User: The target is a nucleotidyltransferase family protein from Actinomycetota.

Target sequence: MSDCRAVRLAALLRAGGARFEVVGGTARHLAGDPRVPRDLDVAVRPDDVEALAVALGGVGAVLDPARARRLRVLRVDTAYGPLDVFVGAA

Starting minibinder: GESLPEKIVRVFRRLPPEAKEVLREAKERMERGEEVDQDDFFYDVEEAMSPEESEEREDVYLELKAVAREVARSPISSAELYEAIVEVLRQ

Model: All structures and binding effects here are computed predictions, not measurements.

User: What does Tyr43→Phe do to the binder?

Model: It gives a predicted loss. Tyr43, on the binder's third helix, lies against the target's Gly25, Arg28 and Arg35. Phenylalanine keeps the ring, yet the mutant cannot be placed reliably on the target, which suggests that the hydroxyl matters in this polar patch.

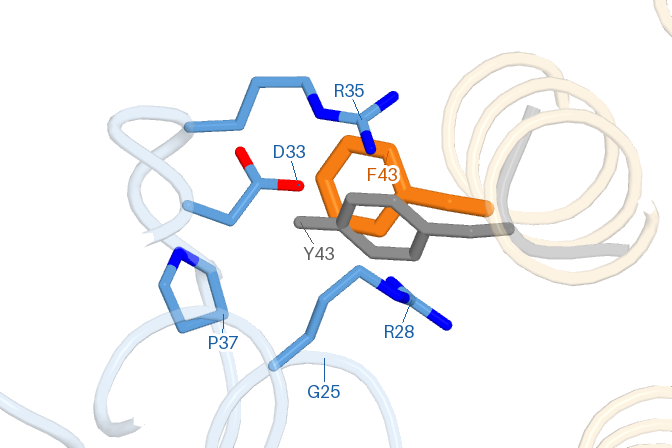
Tyr43→Phe, with the old side chain gray, the new one orange, and target residues including Gly25, Arg28 and Arg35 blue. Here and below, any dashes link polar atoms that lie close in one sampled model; some don't hold up in repeat predictions, and the text doesn't count them.

User: What about Asp40→Arg, on the same helix?

Model: This mutant is a poorer predicted binder. Asp40 forms a salt bridge with the target's Arg28, although it also sits near the target's acidic Asp33. With arginine, no dependable complex emerges, plausibly because the attraction to Arg28 becomes repulsion.

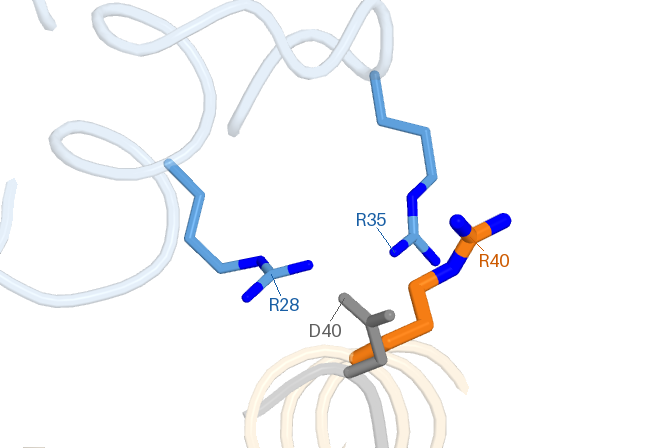
Asp40→Arg beside the target's Arg28 and Arg35.

User: And Leu62→Gly?

Model: The result is a predicted loss. Leu62, on the fourth helix, rests against the target's Val73, Arg75 and Asp84. Glycine removes that side chain and tends to loosen helices, either of which could explain why the mutant's placement is uncertain.

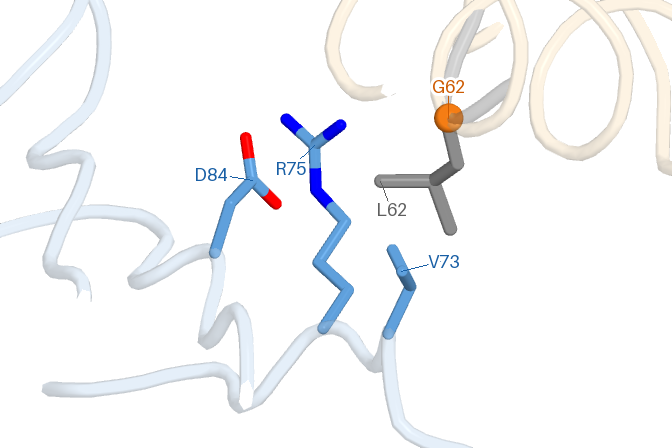
Leu62→Gly overlaid on the incumbent's pose, near the target's Val73, Arg75 and Asp84.

User: How does Ala66→Glu fare?

Model: It comes out as a predicted loss. Ala66, also on the fourth helix, touches the target's Phe86, while the mutant has no clear binding mode. A longer, charged side chain probably fits badly against that aromatic ring.

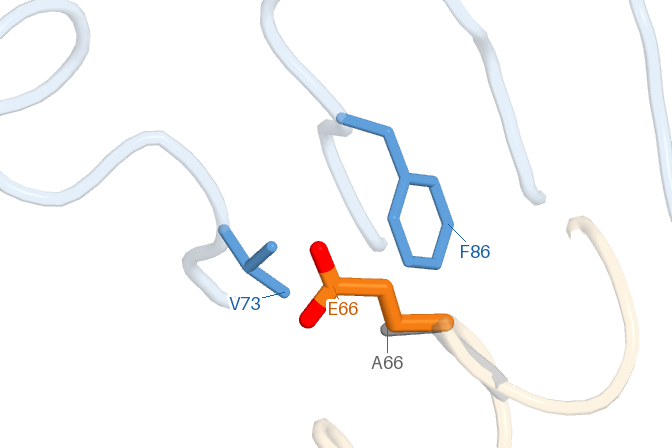
Ala66→Glu with the target's Val73 and Phe86.

User: What happens with Arg69→Leu?

Model: It brings a large predicted gain and becomes the incumbent. From the fourth helix, Arg69 packs against only the target's Phe86, whereas leucine reaches both Val23 and Phe86. A compact hydrocarbon side chain seems to suit this greasy patch better than a long, charged one.

Elsewhere, binder Arg73 gains a salt bridge with target Glu21, and binder Asp40 is no longer close to target Asp33, though binder Lys65 now approaches the like-charged target Arg75.

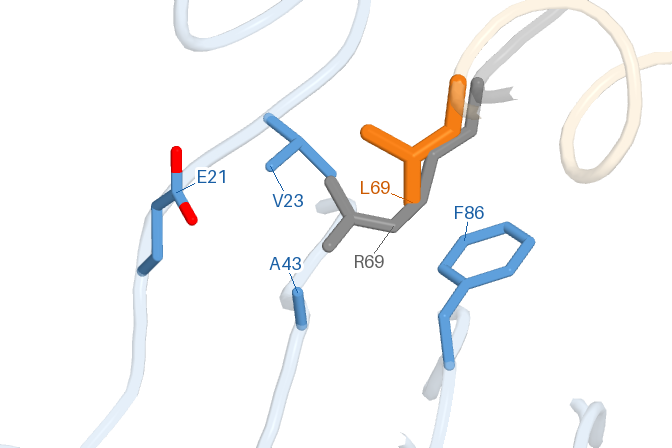
Arg69→Leu among the target's Glu21, Val23, Ala43 and Phe86.

User: With Leu69 in place, what does Tyr43→Phe do?

Model: Here it causes a large predicted loss. Phenylalanine meets the same target residues as tyrosine, Gly25, Arg28 and Arg35, so the contacts do not explain the drop. The hydroxyl again appears important, though its role is unclear.

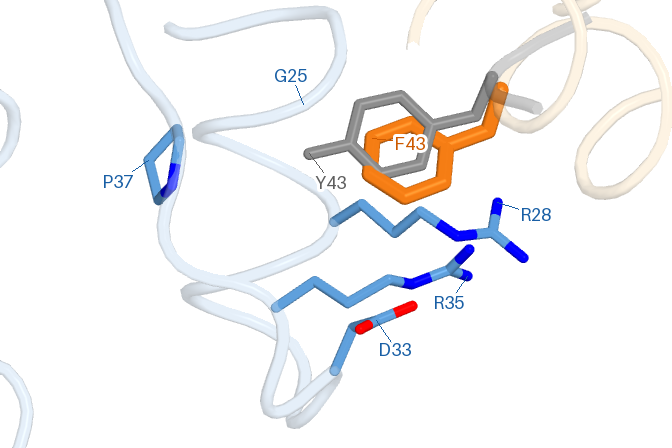
Tyr43→Phe near the target's Gly25, Arg28, Asp33 and Arg35.

User: What about Arg73→Glu?

Model: That makes a poorer predicted binder. In the incumbent, Arg73 on the fourth helix pairs with the target's Glu21 and hydrogen-bonds to the backbone of its Ala89. Glutamate holds no lasting contact and may be repelled by Glu21. A new backbone hydrogen bond between binder Glu46 and target Arg38 apparently does not compensate.

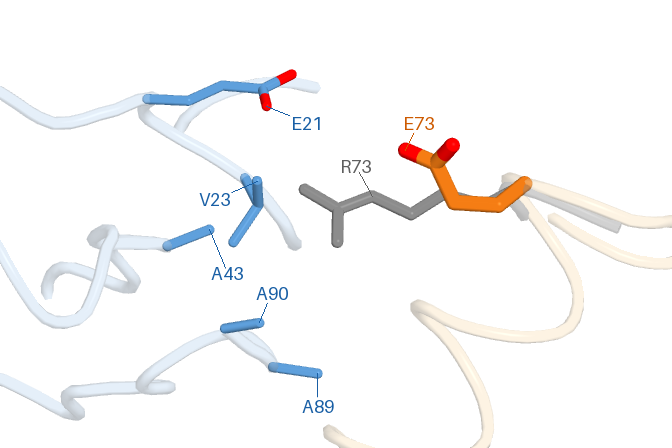
Arg73→Glu with target residues including Glu21 and Ala89.

User: And Leu62→Ala?

Model: The predicted loss is large. The incumbent's Leu62 nestles against the target's Val73, Leu74 and Asp84, and the mutant has no trustworthy docked position. Since alanine favors helices, missing bulk is a likelier cause than a loosened backbone.

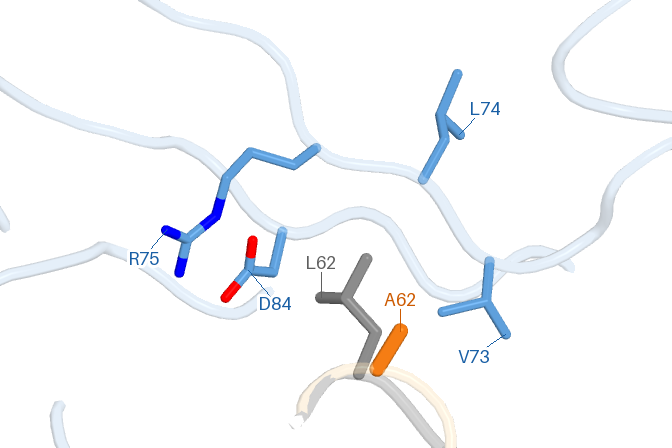
Leu62→Ala superimposed on the incumbent's pose, by the target's Val73, Leu74, Arg75 and Asp84.

User: What does Pro51→Trp change?

Model: It leads to a predicted loss. Pro51, in the loop between the third and fourth helices, only grazes the target's Arg75, and the much bigger tryptophan merely brushes Arg38 and Arg75. Binder Tyr61 also loses its hydrogen bond to target Asp39, perhaps because replacing the rigid proline shifts the neighboring helix.

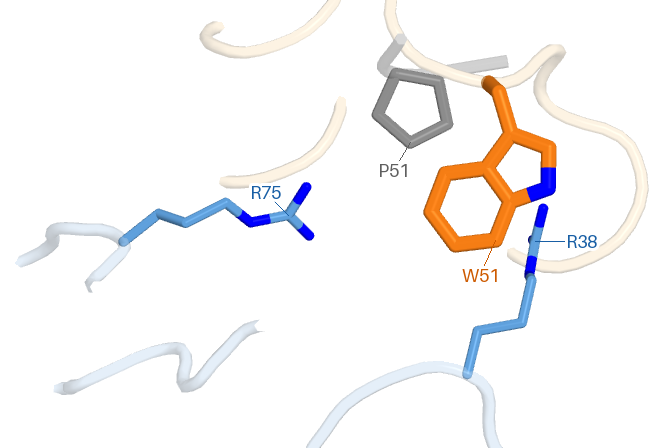
Pro51→Trp beside the target's Arg38 and Arg75.

User: How about Arg73→Gln?

Model: This is a poorer predicted binder than the incumbent. Neutral glutamine keeps neither the salt bridge to the target's Glu21 nor the hydrogen bond to its Ala89 backbone. Taken with the glutamate mutant, this suggests that losing arginine's contacts is costly even without repulsion.

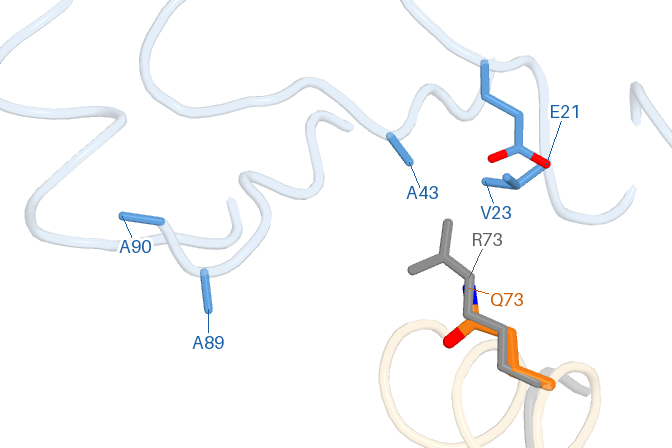
Arg73→Gln near the target's Glu21, Val23 and Ala89.

User: What comes of Ala66→Ile?

Model: A large predicted loss follows. Alanine sits against the target's Phe86, but with isoleucine no convincing complex is found. As both charged and hydrophobic replacements do worse, the likely constraint is space.

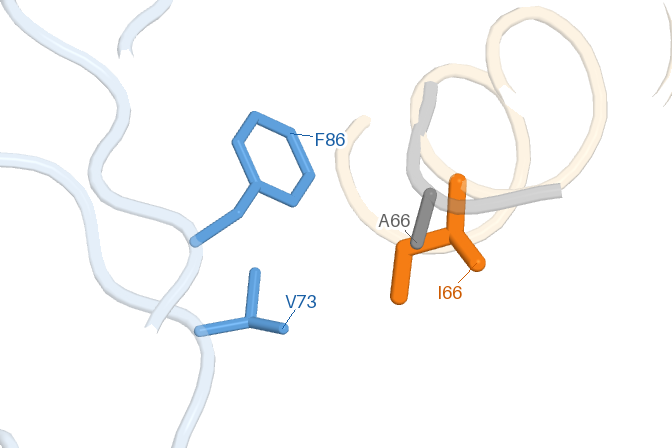
Ala66→Ile next to the target's Val73 and Phe86.

User: And Tyr43→Ile?

Model: It yields a much poorer predicted binder. Isoleucine still touches the target's Arg28 and Arg35 but misses Gly25. Binder Asp40 gains a salt bridge to target Arg35 while coming close to the like-charged target Asp33. With phenylalanine also falling short, nonpolar packing alone seems insufficient here.

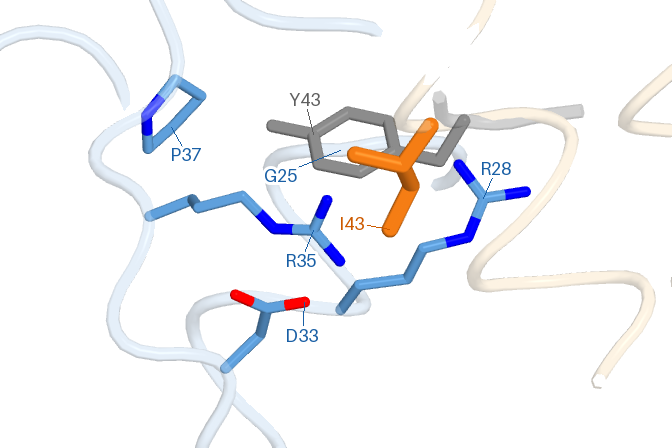
Tyr43→Ile with target residues including Gly25, Arg28 and Arg35.

User: What about Glu58→Tyr + Lys65→Arg + Arg73→Gly?

Model: Together they produce a large predicted loss, and the binding geometry becomes uncertain. All three lie on the fourth helix. Glu58 only skims the target's Arg75, but Lys65 forms salt bridges with the target's Asp39, Asp41 and Asp84 and leans on its Phe86. Arginine's broader tip may fit that acidic cluster badly, and glycine cannot replace Arg73's bridge to target Glu21. The blame cannot be pinned on one mutation.

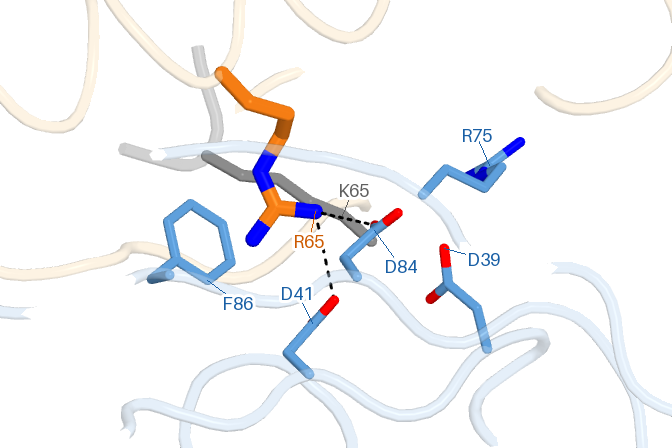
Lys65→Arg amid the target's Asp39, Asp41, Arg75, Asp84 and Phe86.

User: How does Leu62→Thr do?

Model: It is a far poorer predicted binder. Leucine's packing against the target's Val73, Leu74 and Asp84 gives way to an unreliable placement. Threonine is shorter and more polar and, like glycine and alanine, probably cannot fill the site.

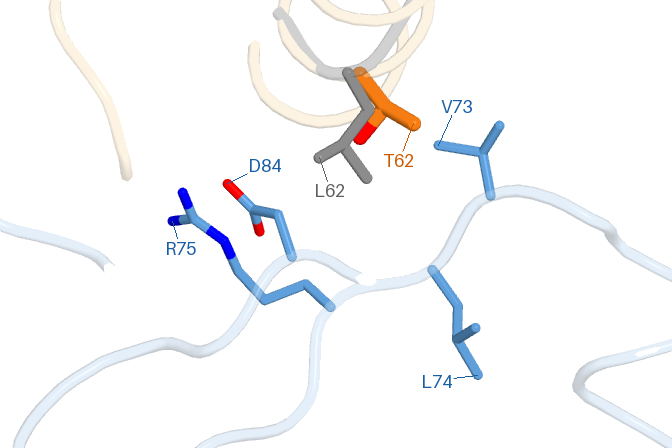
Leu62→Thr laid onto the incumbent's pose, with the target's Val73, Leu74, Arg75 and Asp84.

User: And Glu52→Asp + Glu58→Gln + Leu69→Trp?

Model: The combination shows a large predicted loss. Binder loop residue 52 and helix residue 58 give up faint contacts with the target's Arg38 and Arg75, respectively. Trp69 keeps the target's Val23 and Phe86 and adds Ala43, and binder Ala66 reaches target Val73, but binder Tyr61 loses its hydrogen bond to target Asp39. The bulky ring might displace the helix, though these mutations' effects cannot be separated.

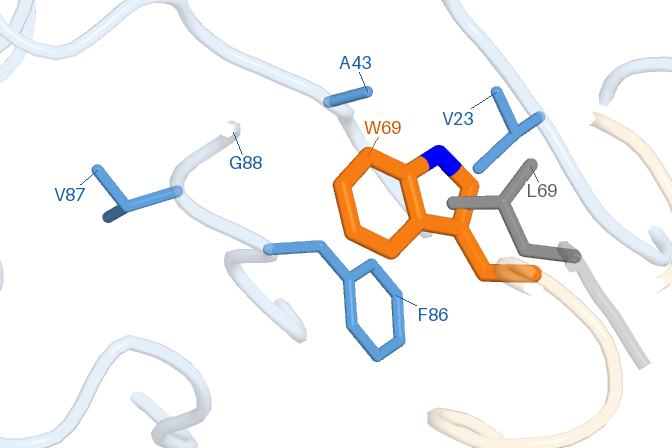
Leu69→Trp with target residues including Val23, Ala43 and Phe86.

User: What does Leu64→Thr do?

Model: It gives a predicted gain, so Thr64 joins Leu69 in the incumbent. Neither side chain at this fourth-helix position contacts the target consistently. Elsewhere, binder Glu46 gains a backbone hydrogen bond with target Arg38, and binder Pro51 settles against target Arg75. The benefit is presumably indirect, perhaps through a change in how the binder's helices sit together.

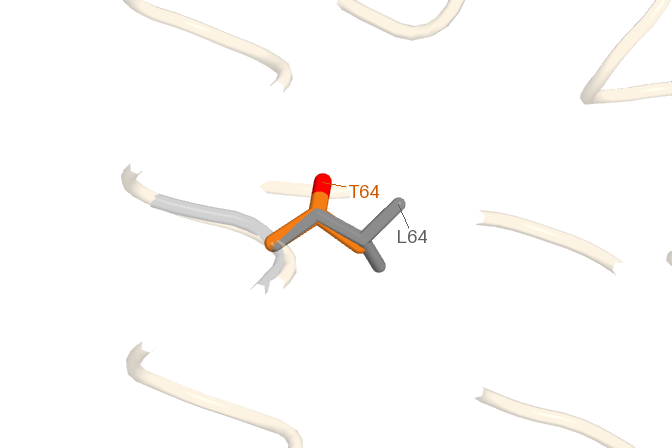
Leu64→Thr, with no target residue near enough to draw.

User: What about Glu47→Gln + Ser50→Asp + Arg57→Asn?

Model: This mutant is a better predicted binder and becomes the incumbent. On the third helix, Gln47 trades glutamate's salt bridge with the target's Arg38 for glancing contacts with Arg35 and Arg38. Loop residue 50 grazes target Arg38 before and after, and residue 57, on the fourth helix, has no stable target contact either way.

Binder Tyr61 gains packing against target Asp39, while binder Glu46 nears the like-charged target Asp39 and Asp41. These mixed changes do not clearly explain the gain, and no single mutation can take the credit.

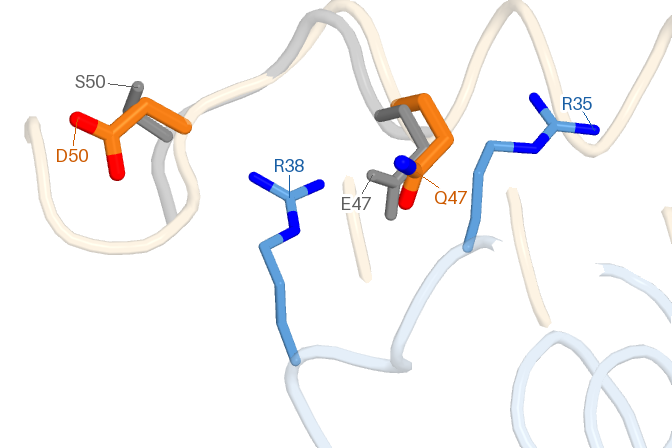
Glu47→Gln + Ser50→Asp near the target's Arg35 and Arg38.

User: Which design is best overall?

Model: It is the one carrying Glu47→Gln + Ser50→Asp + Arg57→Asn + Leu64→Thr + Arg69→Leu, a far better predicted binder than the start, with a confidently modelled interface.

Its sequence: GESLPEKIVRVFRRLPPEAKEVLREAKERMERGEEVDQDDFFYDVEQAMDPEESEENEDVYLETKAVALEVARSPISSAELYEAIVEVLRQ

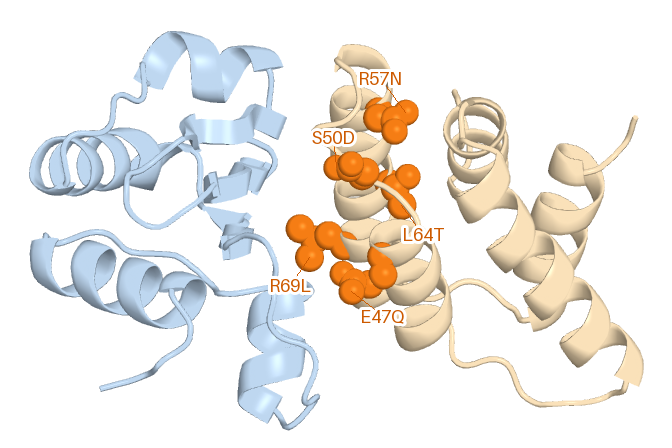
The whole final complex, with the target pale blue, the binder pale orange and the side chains that differ from the start as orange spheres.

User: What does this target want from a binder?

Model: The predictions favor snug hydrophobic packing flanked by matched charges. On the binder's fourth helix, that means leucine at 62 against the target's Val73 and Leu74, a small alanine at 66 against its Phe86, and leucine at 69 across its Val23 and Phe86. Binder Arg73 supplies a positive charge for target Glu21. Binder Lys65 engages the target's Asp39, Asp41 and Asp84, and binder Tyr61 hydrogen-bonds to that same Asp39, though neither is tested alone.

On the third helix, the predictions favor tyrosine at 43, hydroxyl included, with Asp40 and Asp44 pairing with the target's Arg28 and Arg35, respectively. Away from direct contact, they prefer threonine to leucine at binder position 64.

They argue against shrinking the binder's Leu62, enlarging Ala66, making position 43 nonpolar, reversing Asp40's charge, removing Arg73's positive charge or putting tryptophan in place of Pro51.